# Mutating a nanobody against a bacterial TROVE domain protein

The starting design is a nanobody of 119 residues, modelled with its CDR3 lying along a helix of a bacterial TROVE domain-containing protein and its CDR2 against a neighboring loop. Every structure and binding effect here is computed, and none has been measured.

Target: MLNAYGFEGPVWDAAKKQATNALVEVARRRGRIAYSELVAQITALSLEPHDPRLFHLLGEISSEEDAAGRGMLTAIVVHKFGDMQPGPGFFELAKSRGRNTKDMLACWIAEFNKVHDYWANKRAGT

Starting nanobody: QVQLVESGGGLVQPGGSLRLSCAASGSTLDFDKIGWYRQAPGEQRESVASMYRDGSTYYADSVKGRFTISRDNAKNTVALQMNSLKPEDTAVYYCHALDRIGGRLYPYWGQGTQVTVSS

This is the structural model for those sequences.
């Protein structure tokens, strides 16, 4: 059965797990990752860095992590060039989840630090 | 404690030039990012130009080719040379630094300096 983005459910779930695992490892080392670097970690399906389906995948990950109290994990996914911050979709999601996005930079910094504080203080398996 | 103080703003005619300076105290210029934001009335603050720790730079498309960011480590200052100024460049210009200490990001802002481009 295809999901809303045209993929088999198990393929979508496998891609989401790959992305989540990659992001958690980046978060544990207090790092950040470019969209192009993240898509290279997703082998269960083929996504380009600007693919709208990538943004949906990341939105699901961040919504699930935020609901679990761990912060919007995709705050650490940033443009490789330019402002080196998340794209507009991150801020749209942040607003929909109750963040104040009037000052977008402050919103991003708060979430970036929250994600790192959570994961950098966690050991594997906790 | 890190403080950023801007100077060099003022009134200038279209096509003119201004040079903004940002003096840092309480830290060297070894920030993750330091640069300039601007805010026009009723608008969100927008990034204008940035310099990163690795020496790379960023410029907003609206200012490319007209503005140049530079640093002077001996004076502990960052400057924004603004040439070919247009009325749409009118804004309060803020020095901004983003430091990374123990993996956390810490933002610093100056008080702002007004730039007005008008006939």
């Amino acid at each position: 059965m295809l999901n809303a983005y045209g993929f088999e459910g198990p393929v979508w779930d496998a891609a989401k797990k790959q992305a989540t695992n990659a992001l958690v490892e980046v978060a544990r080392r207090r790092g950040r990752i470019a969209y192009s670097e993240l898509v290279a970690q997703i082998t269960a399906l083929s996504l380009e860095p600007h693919d709208p389906r990538l943004f949906h995948l990341l939105g699901e990950i961040s919504s699930e992590e935020d609901a679990a109290g761990r912060g919007m994990l995709t705050a650490i996914v940033v443009h490789k060039f330019g402002d080196m911050q998340p794209g507009p979709g991150f801020f749209e999601l942040a607003k929909s989840r109750g963040r104040n996005t009037k000052d977008m930079l402050a919103c991003w910094i708060a979430e970036f630090n929250k994600v790192h504080d959570y994961w950098a203080n966690k050991r594997a398996g906790t | 404690q890190v403080q950023l103080v801007e100077s060099g703003g003022g009134l200038v005619q279209p096509g003119g030039s201004l040079r903004l300076s940002c003096a840092a105290s309480g830290s060297t210029l070894d920030f993750d990012k330091i640069g300039w934001y601007r805010q026009a009335p009723g608008e969100q603050r927008e990034s204008v130009a940035s310099m990163y720790r690795d020496g790379s730079t960023y410029y907003a498309d609206s200012v490319k080719g007209r503005f140049t960011i530079s640093r002077d480590n001996a004076k502990n200052t960052v400057a924004l040379q603004m040439n070919s100024l247009k009325p749409e460049d009118t804004a309060v210009y803020y020095c901004h630094a983003l430091d990374r200490i123990g993996g956390r990001l810490y933002p610093y802002w100056g008080q702002g300096t007004q730039v007005t481009v008008s006939s």

Numbering runs sequentially along each chain, with no antibody scheme.

In CDR3, the binder's Leu105 rests against the target's Trp108, Ile109 and Phe112, while Leu98 and Pro107 also meet Ile109. Binder Arg104 forms a salt bridge with target Asp117, and binder Asp32 forms one with target Arg32. In CDR2, Tyr52 and Tyr58 lean on the target's Gly82 loop. Both chains have a Leu105, and the target's touches the binder's His96 and Trp109.

Each candidate is built on, and compared with, the best design so far, called the reference.

## T28I

Thr28, in the binder's CDR1, has no lasting contact with the target. Predicted binding for the T28I variant is stronger than for the starting design, so it becomes the reference.

Ile28 makes no contact either, but binder Tyr52 gains a hydrogen bond to the backbone of target Asp83, and Tyr58 now touches that residue. Any benefit is probably indirect.

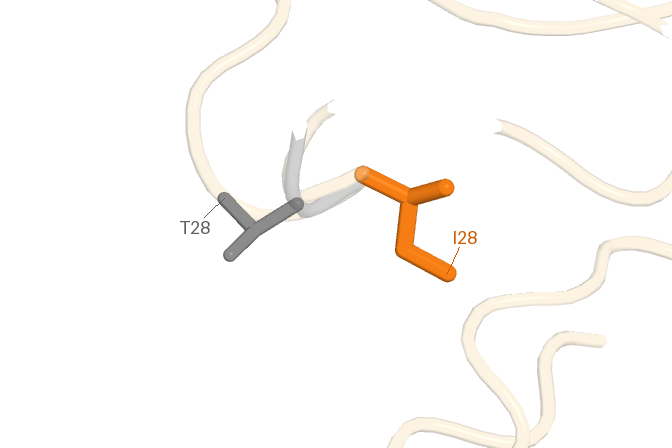
T28I, with the old binder laid onto the new pose, the old side chain gray and the new one orange; target residues, blue in close-ups, are too distant to appear. Only one of the repeated predictions is pictured each time, with dashes for its possible hydrogen bonds; the text counts only contacts that most of the models share.

## Y52F, Y58L, R104S and L105N

The binder's Tyr52 and Tyr58 lie against target Gly82 and Asp83, Arg104 pairs with Asp117, and Leu105 meets Trp108 and Phe112. Grafting these four mutations onto the reference greatly loosens its predicted grip, and they are dropped.

The candidate cannot be placed reliably on the target. Losing hydrogen bonding, a salt bridge and hydrophobic contact together may be too much, though no single mutation can be blamed.

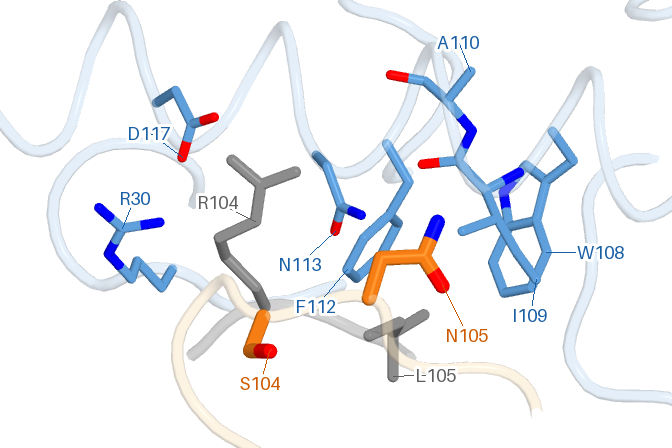
L105N and R104S, laid onto the earlier pose, with target residues including Trp108, Phe112 and Asp117.

## Y58N

The binder's Tyr58 touches target Gly82 and Asp83. The modelled complex bearing Y58N is about as tight as the reference, which stays.

Asn58 keeps only the Gly82 contact, suggesting that the aromatic ring contributes little.

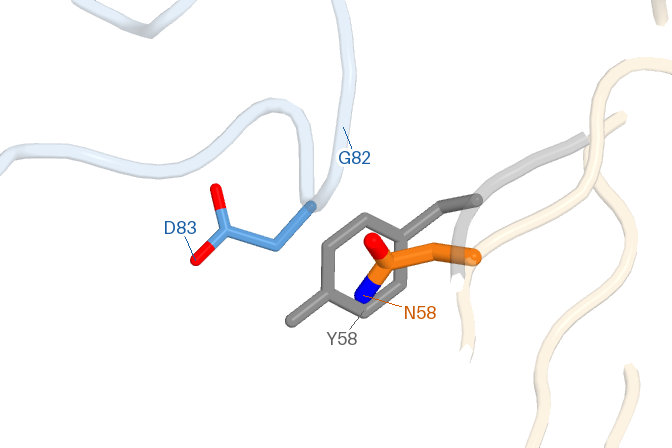
Y58N beside target Gly82 and Asp83.

## Y58K

Lysine now replaces the same tyrosine beside target Gly82 and Asp83. The predicted effect of Y58K on binding is unfavorable, and it is set aside.

A positive charge might seem suited to Asp83, but Lys58 finds no steady partner. Binder Tyr52 loses its Asp83 hydrogen bond and Met84 contact, and binder Trp109 leaves the target's Leu105. Although the binder's Leu105 gains contact with Ile109, those losses may explain the result.

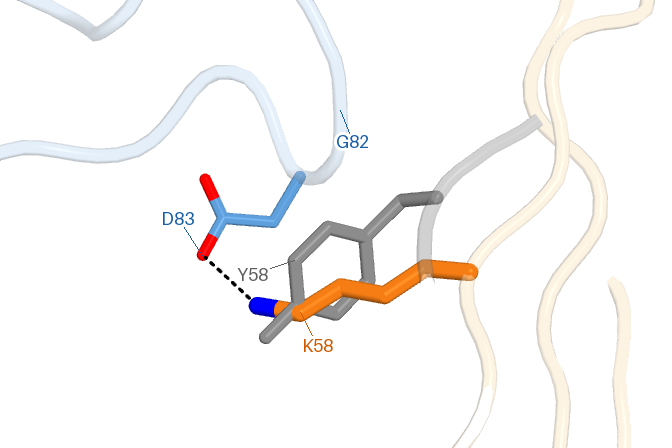
Y58K with target Gly82 and Asp83.

## Y58H

Here histidine takes over from Tyr58 against the target's Gly82 and Asp83. The computed grip neither tightens nor loosens appreciably, so the reference keeps tyrosine.

His58 preserves both contacts, which fits a smaller ring standing in for a larger one.

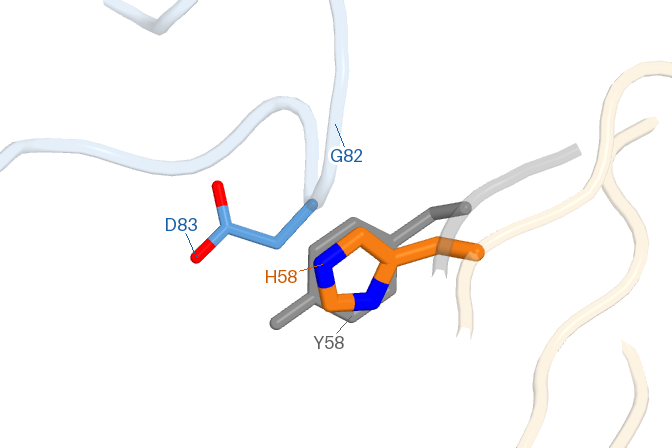
Y58H next to target Gly82 and Asp83.

## Y52H, Y58R, L98Y and L105V

Both binder tyrosines sit on the target's Gly82 loop, while Leu98 touches Ile109 and Leu105 touches Trp108 and Phe112. The predicted binding call is a large loss, and none of these mutations is kept.

No trustworthy arrangement of the complex emerges. Shorter valine and bulkier tyrosine could spoil the fit against the helix, but the CDR2 changes could also be responsible.

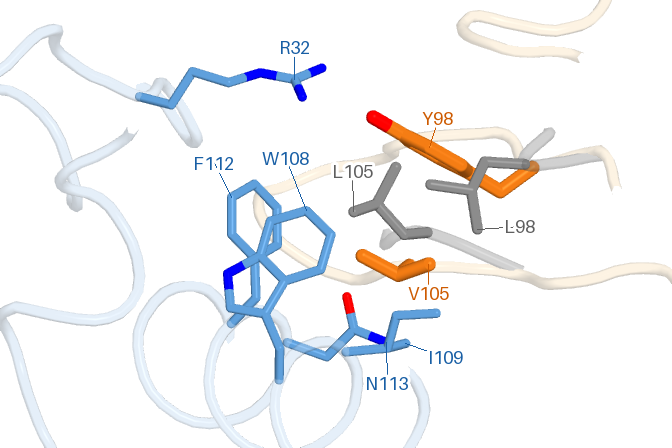
L105V and L98Y, laid onto the earlier pose, near target Trp108, Ile109 and Phe112.

## R104H

The binder's Arg104 lies against target Asn113 and forms a salt bridge with Asp117. Predicted binding for R104H seems roughly level with the reference, and arginine stays.

His104 touches both residues and hydrogen-bonds to Asp117, so a polar bond may substitute for the charge pair. Elsewhere, binder Lys33, Ser47 and Ser50 gain polar contacts with target Asp83, while binder Leu105 loses Trp108.

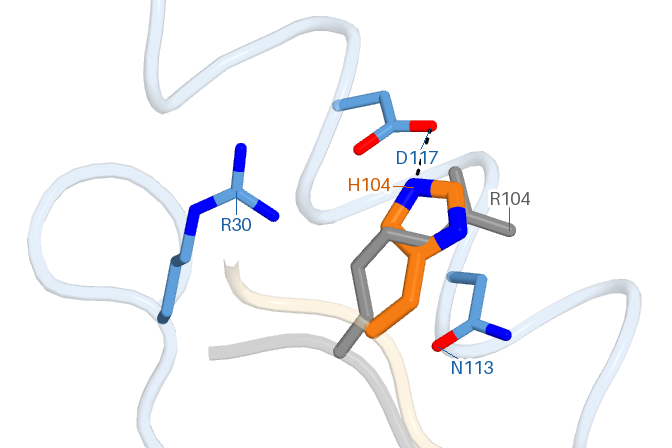
R104H with target Arg30, Asn113 and Asp117.

## P107Q

Pro107, in the binder's CDR3, rests on target Ile109. Grafting P107Q onto the reference improves its predicted grip, and this candidate becomes the new reference.

Gln107 retains the Ile109 contact, and the backbone of binder Gly103 gains a hydrogen bond to target Arg30. Removing proline's constraint may let the loop settle more comfortably.

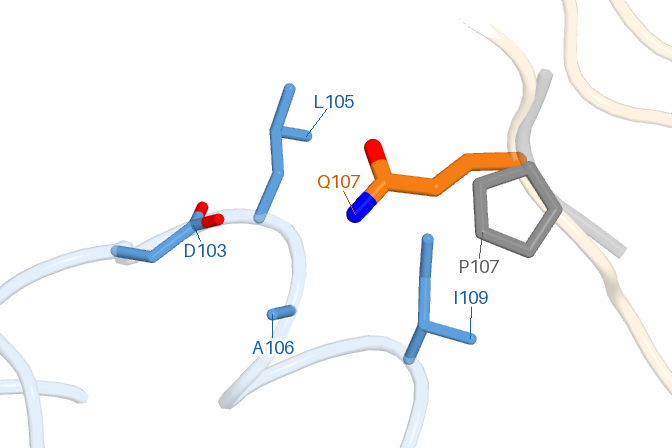
P107Q beside target Leu105, Ala106 and Ile109.

## D30N, R53K, R100E and G102R

The binder's Asp30, Arg53 and Gly102 have no steady target contacts. Its Arg100 hydrogen-bonds to the backbone of target Arg30 but sits near the like charge of Arg32. The complex bearing these mutations is predicted to be tighter, and all four are carried forward.

Glu100 forms a salt bridge with target Arg32, Arg102 grazes Arg30, and Asn30 and Lys53 remain unengaged. Binder Asp54 now hydrogen-bonds to the Gly82 backbone in place of Tyr52, which also trades Met84 contact for Asp83. The backbone of binder Gly103 bonds to target His116.

Turning repulsion into attraction at position 100 is an appealing explanation, but no candidate tests R100E alone.

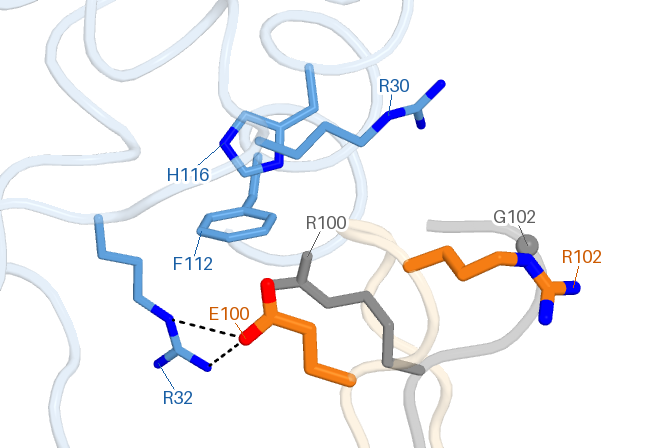
R100E and G102R with target Arg30, Arg32, Phe112 and His116.

## S56N

The binder's Ser56 just brushes target Gly82. The computed effect of S56N on binding is unfavorable, so serine stays.

Asn56 has no lasting target contact. Losing so faint a touch does not readily explain the result.

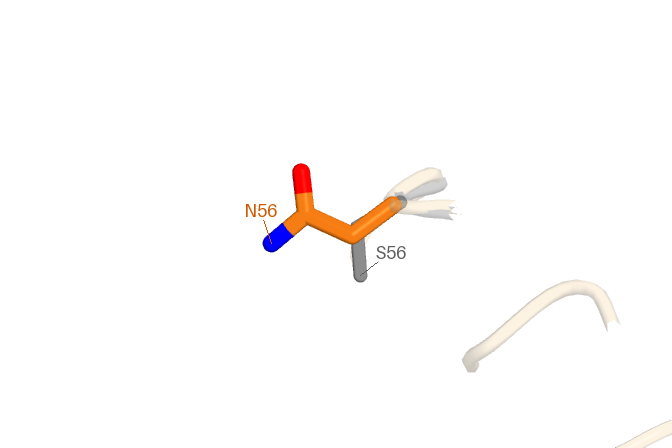
S56N, with the old binder laid onto the new pose and no target residue close enough to draw.

## R104F

Binder Arg104 still touches target Asn113 and pairs with Asp117. With R104F the predicted grip loosens, and the reference is unchanged.

Phe104 lies against Asn113, His116 and Asp117. Binder Tyr52 regains hydrogen bonds to the Gly82 loop, while Asp54 loses its own. Unlike arginine or histidine, phenylalanine cannot donate a side-chain hydrogen bond to Asp117, which probably matters more than the added contact.

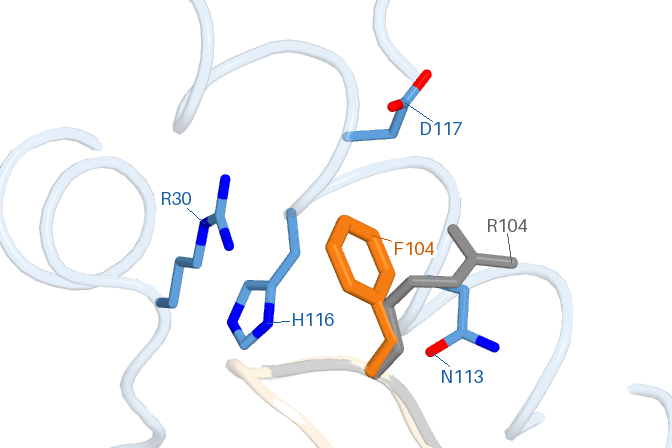
R104F with target Arg30, Asn113, His116 and Asp117.

## L105H

The binder's Leu105 nestles among target Trp108, Ile109 and Phe112, and its backbone hydrogen-bonds to Asn113. The binding prediction for L105H is a large loss, and leucine is retained.

This mutation alone leaves the complex without a dependable pose. A polar ring probably suits that hydrophobic patch poorly, pointing to leucine as an anchor.

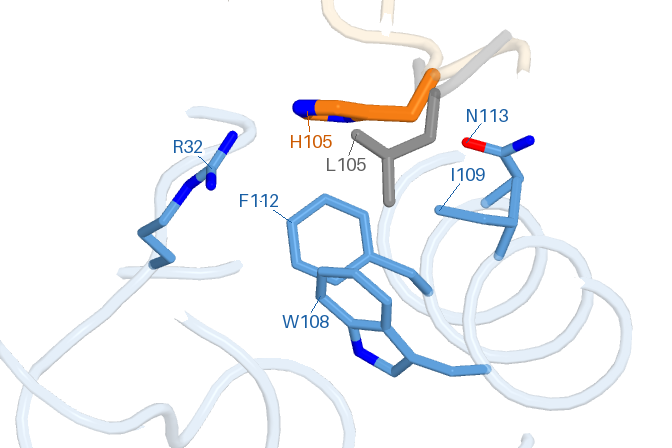
L105H with target Trp108, Ile109, Phe112 and Asn113.

## Y52Q, L98F, E100F and L105R

Binder Tyr52 touches target Gly82 and Asp83, Leu98 meets Ile109, Glu100 pairs with Arg32, and Leu105 covers the hydrophobic patch. Predicted binding for this variant is far weaker than for the reference, so it is discarded.

Its position on the target is uncertain. A charge on the hydrophobic patch and a missing salt bridge are plausible causes, though their effects cannot be separated from the other changes.

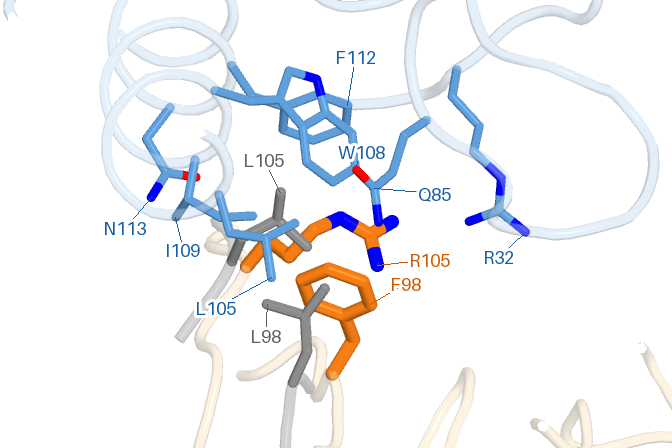
L105R and L98F among target residues including Trp108, Ile109 and Phe112.

## Y52E, D54G, E100N and G103E

Binder Tyr52 and Asp54 engage the target's Gly82 loop, Glu100 pairs with Arg32, and the Gly103 backbone bonds to His116. Grafting in these mutations sharply loosens the modelled grip, and the reference stands.

The nanobody shifts. Glu52 touches target Met84 and Glu103 forms a salt bridge with Arg30, while Gly54 and Asn100 make no steady contact. The new interactions apparently fail to compensate for those lost.

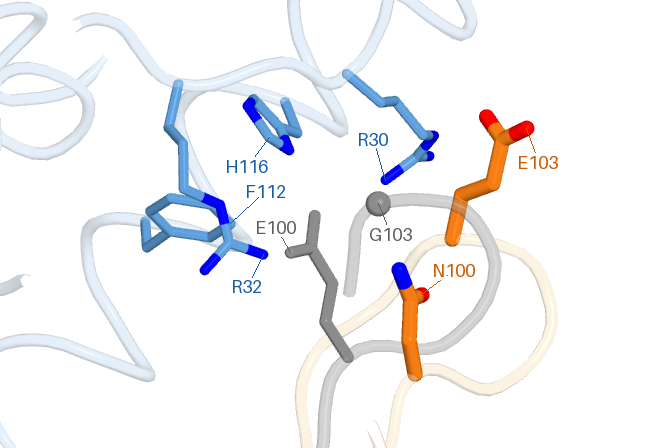
G103E and E100N with target Arg30, Arg32, Phe112 and His116.

## Y58G

In the current reference, binder Tyr58 no longer has a steady target contact. The complex bearing Y58G is predicted to be tighter, and the mutation is kept.

Gly58 makes no contact either, so contacts do not explain the gain. Since the earlier substitutions here used a different reference, glycine's advantage may depend on the intervening mutations.

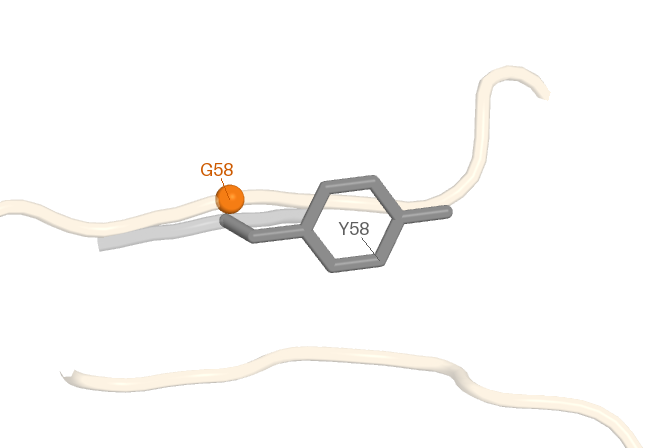
Y58G, with no target residue near enough to draw.

## The resulting design

The best design carries T28I, D30N, R53K, Y58G, R100E, G102R and P107Q. Its predicted binding is far better than the starting design's, and its interface is modelled with confidence.

Final nanobody: QVQLVESGGGLVQPGGSLRLSCAASGSILNFDKIGWYRQAPGEQRESVASMYKDGSTGYADSVKGRFTISRDNAKNTVALQMNSLKPEDTAVYYCHALDEIRGRLYQYWGQGTQVTVSS

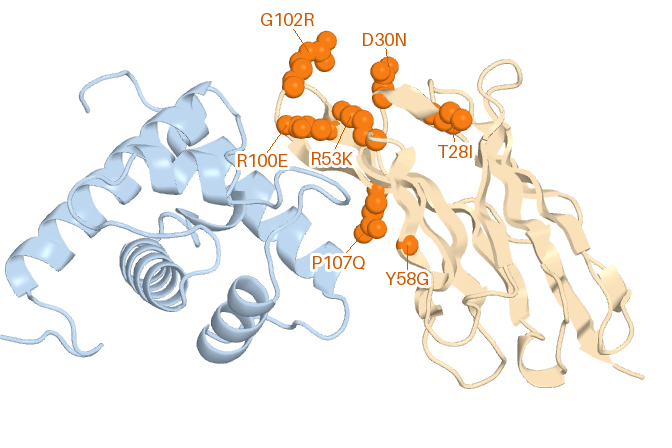
The whole final complex, with the target pale blue, the binder pale orange and side chains that differ from the start as orange spheres.

## What this target wants

The predictions favor a hydrophobic anchor on the target's Trp108, Ile109 and Phe112, supplied by binder Leu105, with Leu98 and Gln107 alongside at Ile109. Around it, they favor a hydrogen-bond donor at binder position 104, arginine or histidine, facing target Asp117. The best design also sets acidic Asp32 and Glu100 against target Arg32, although their individual contributions are untested.

At the target's Gly82 loop, the favored arrangement has binder Tyr52 lying against the loop, Asp54 bonding to its backbone and Lys53 touching Met84. Position 58 needs no large side chain.

The predictions argue against histidine at binder position 105, phenylalanine at 104, lysine at 58 and asparagine at 56, and against replacing several established contacts at once.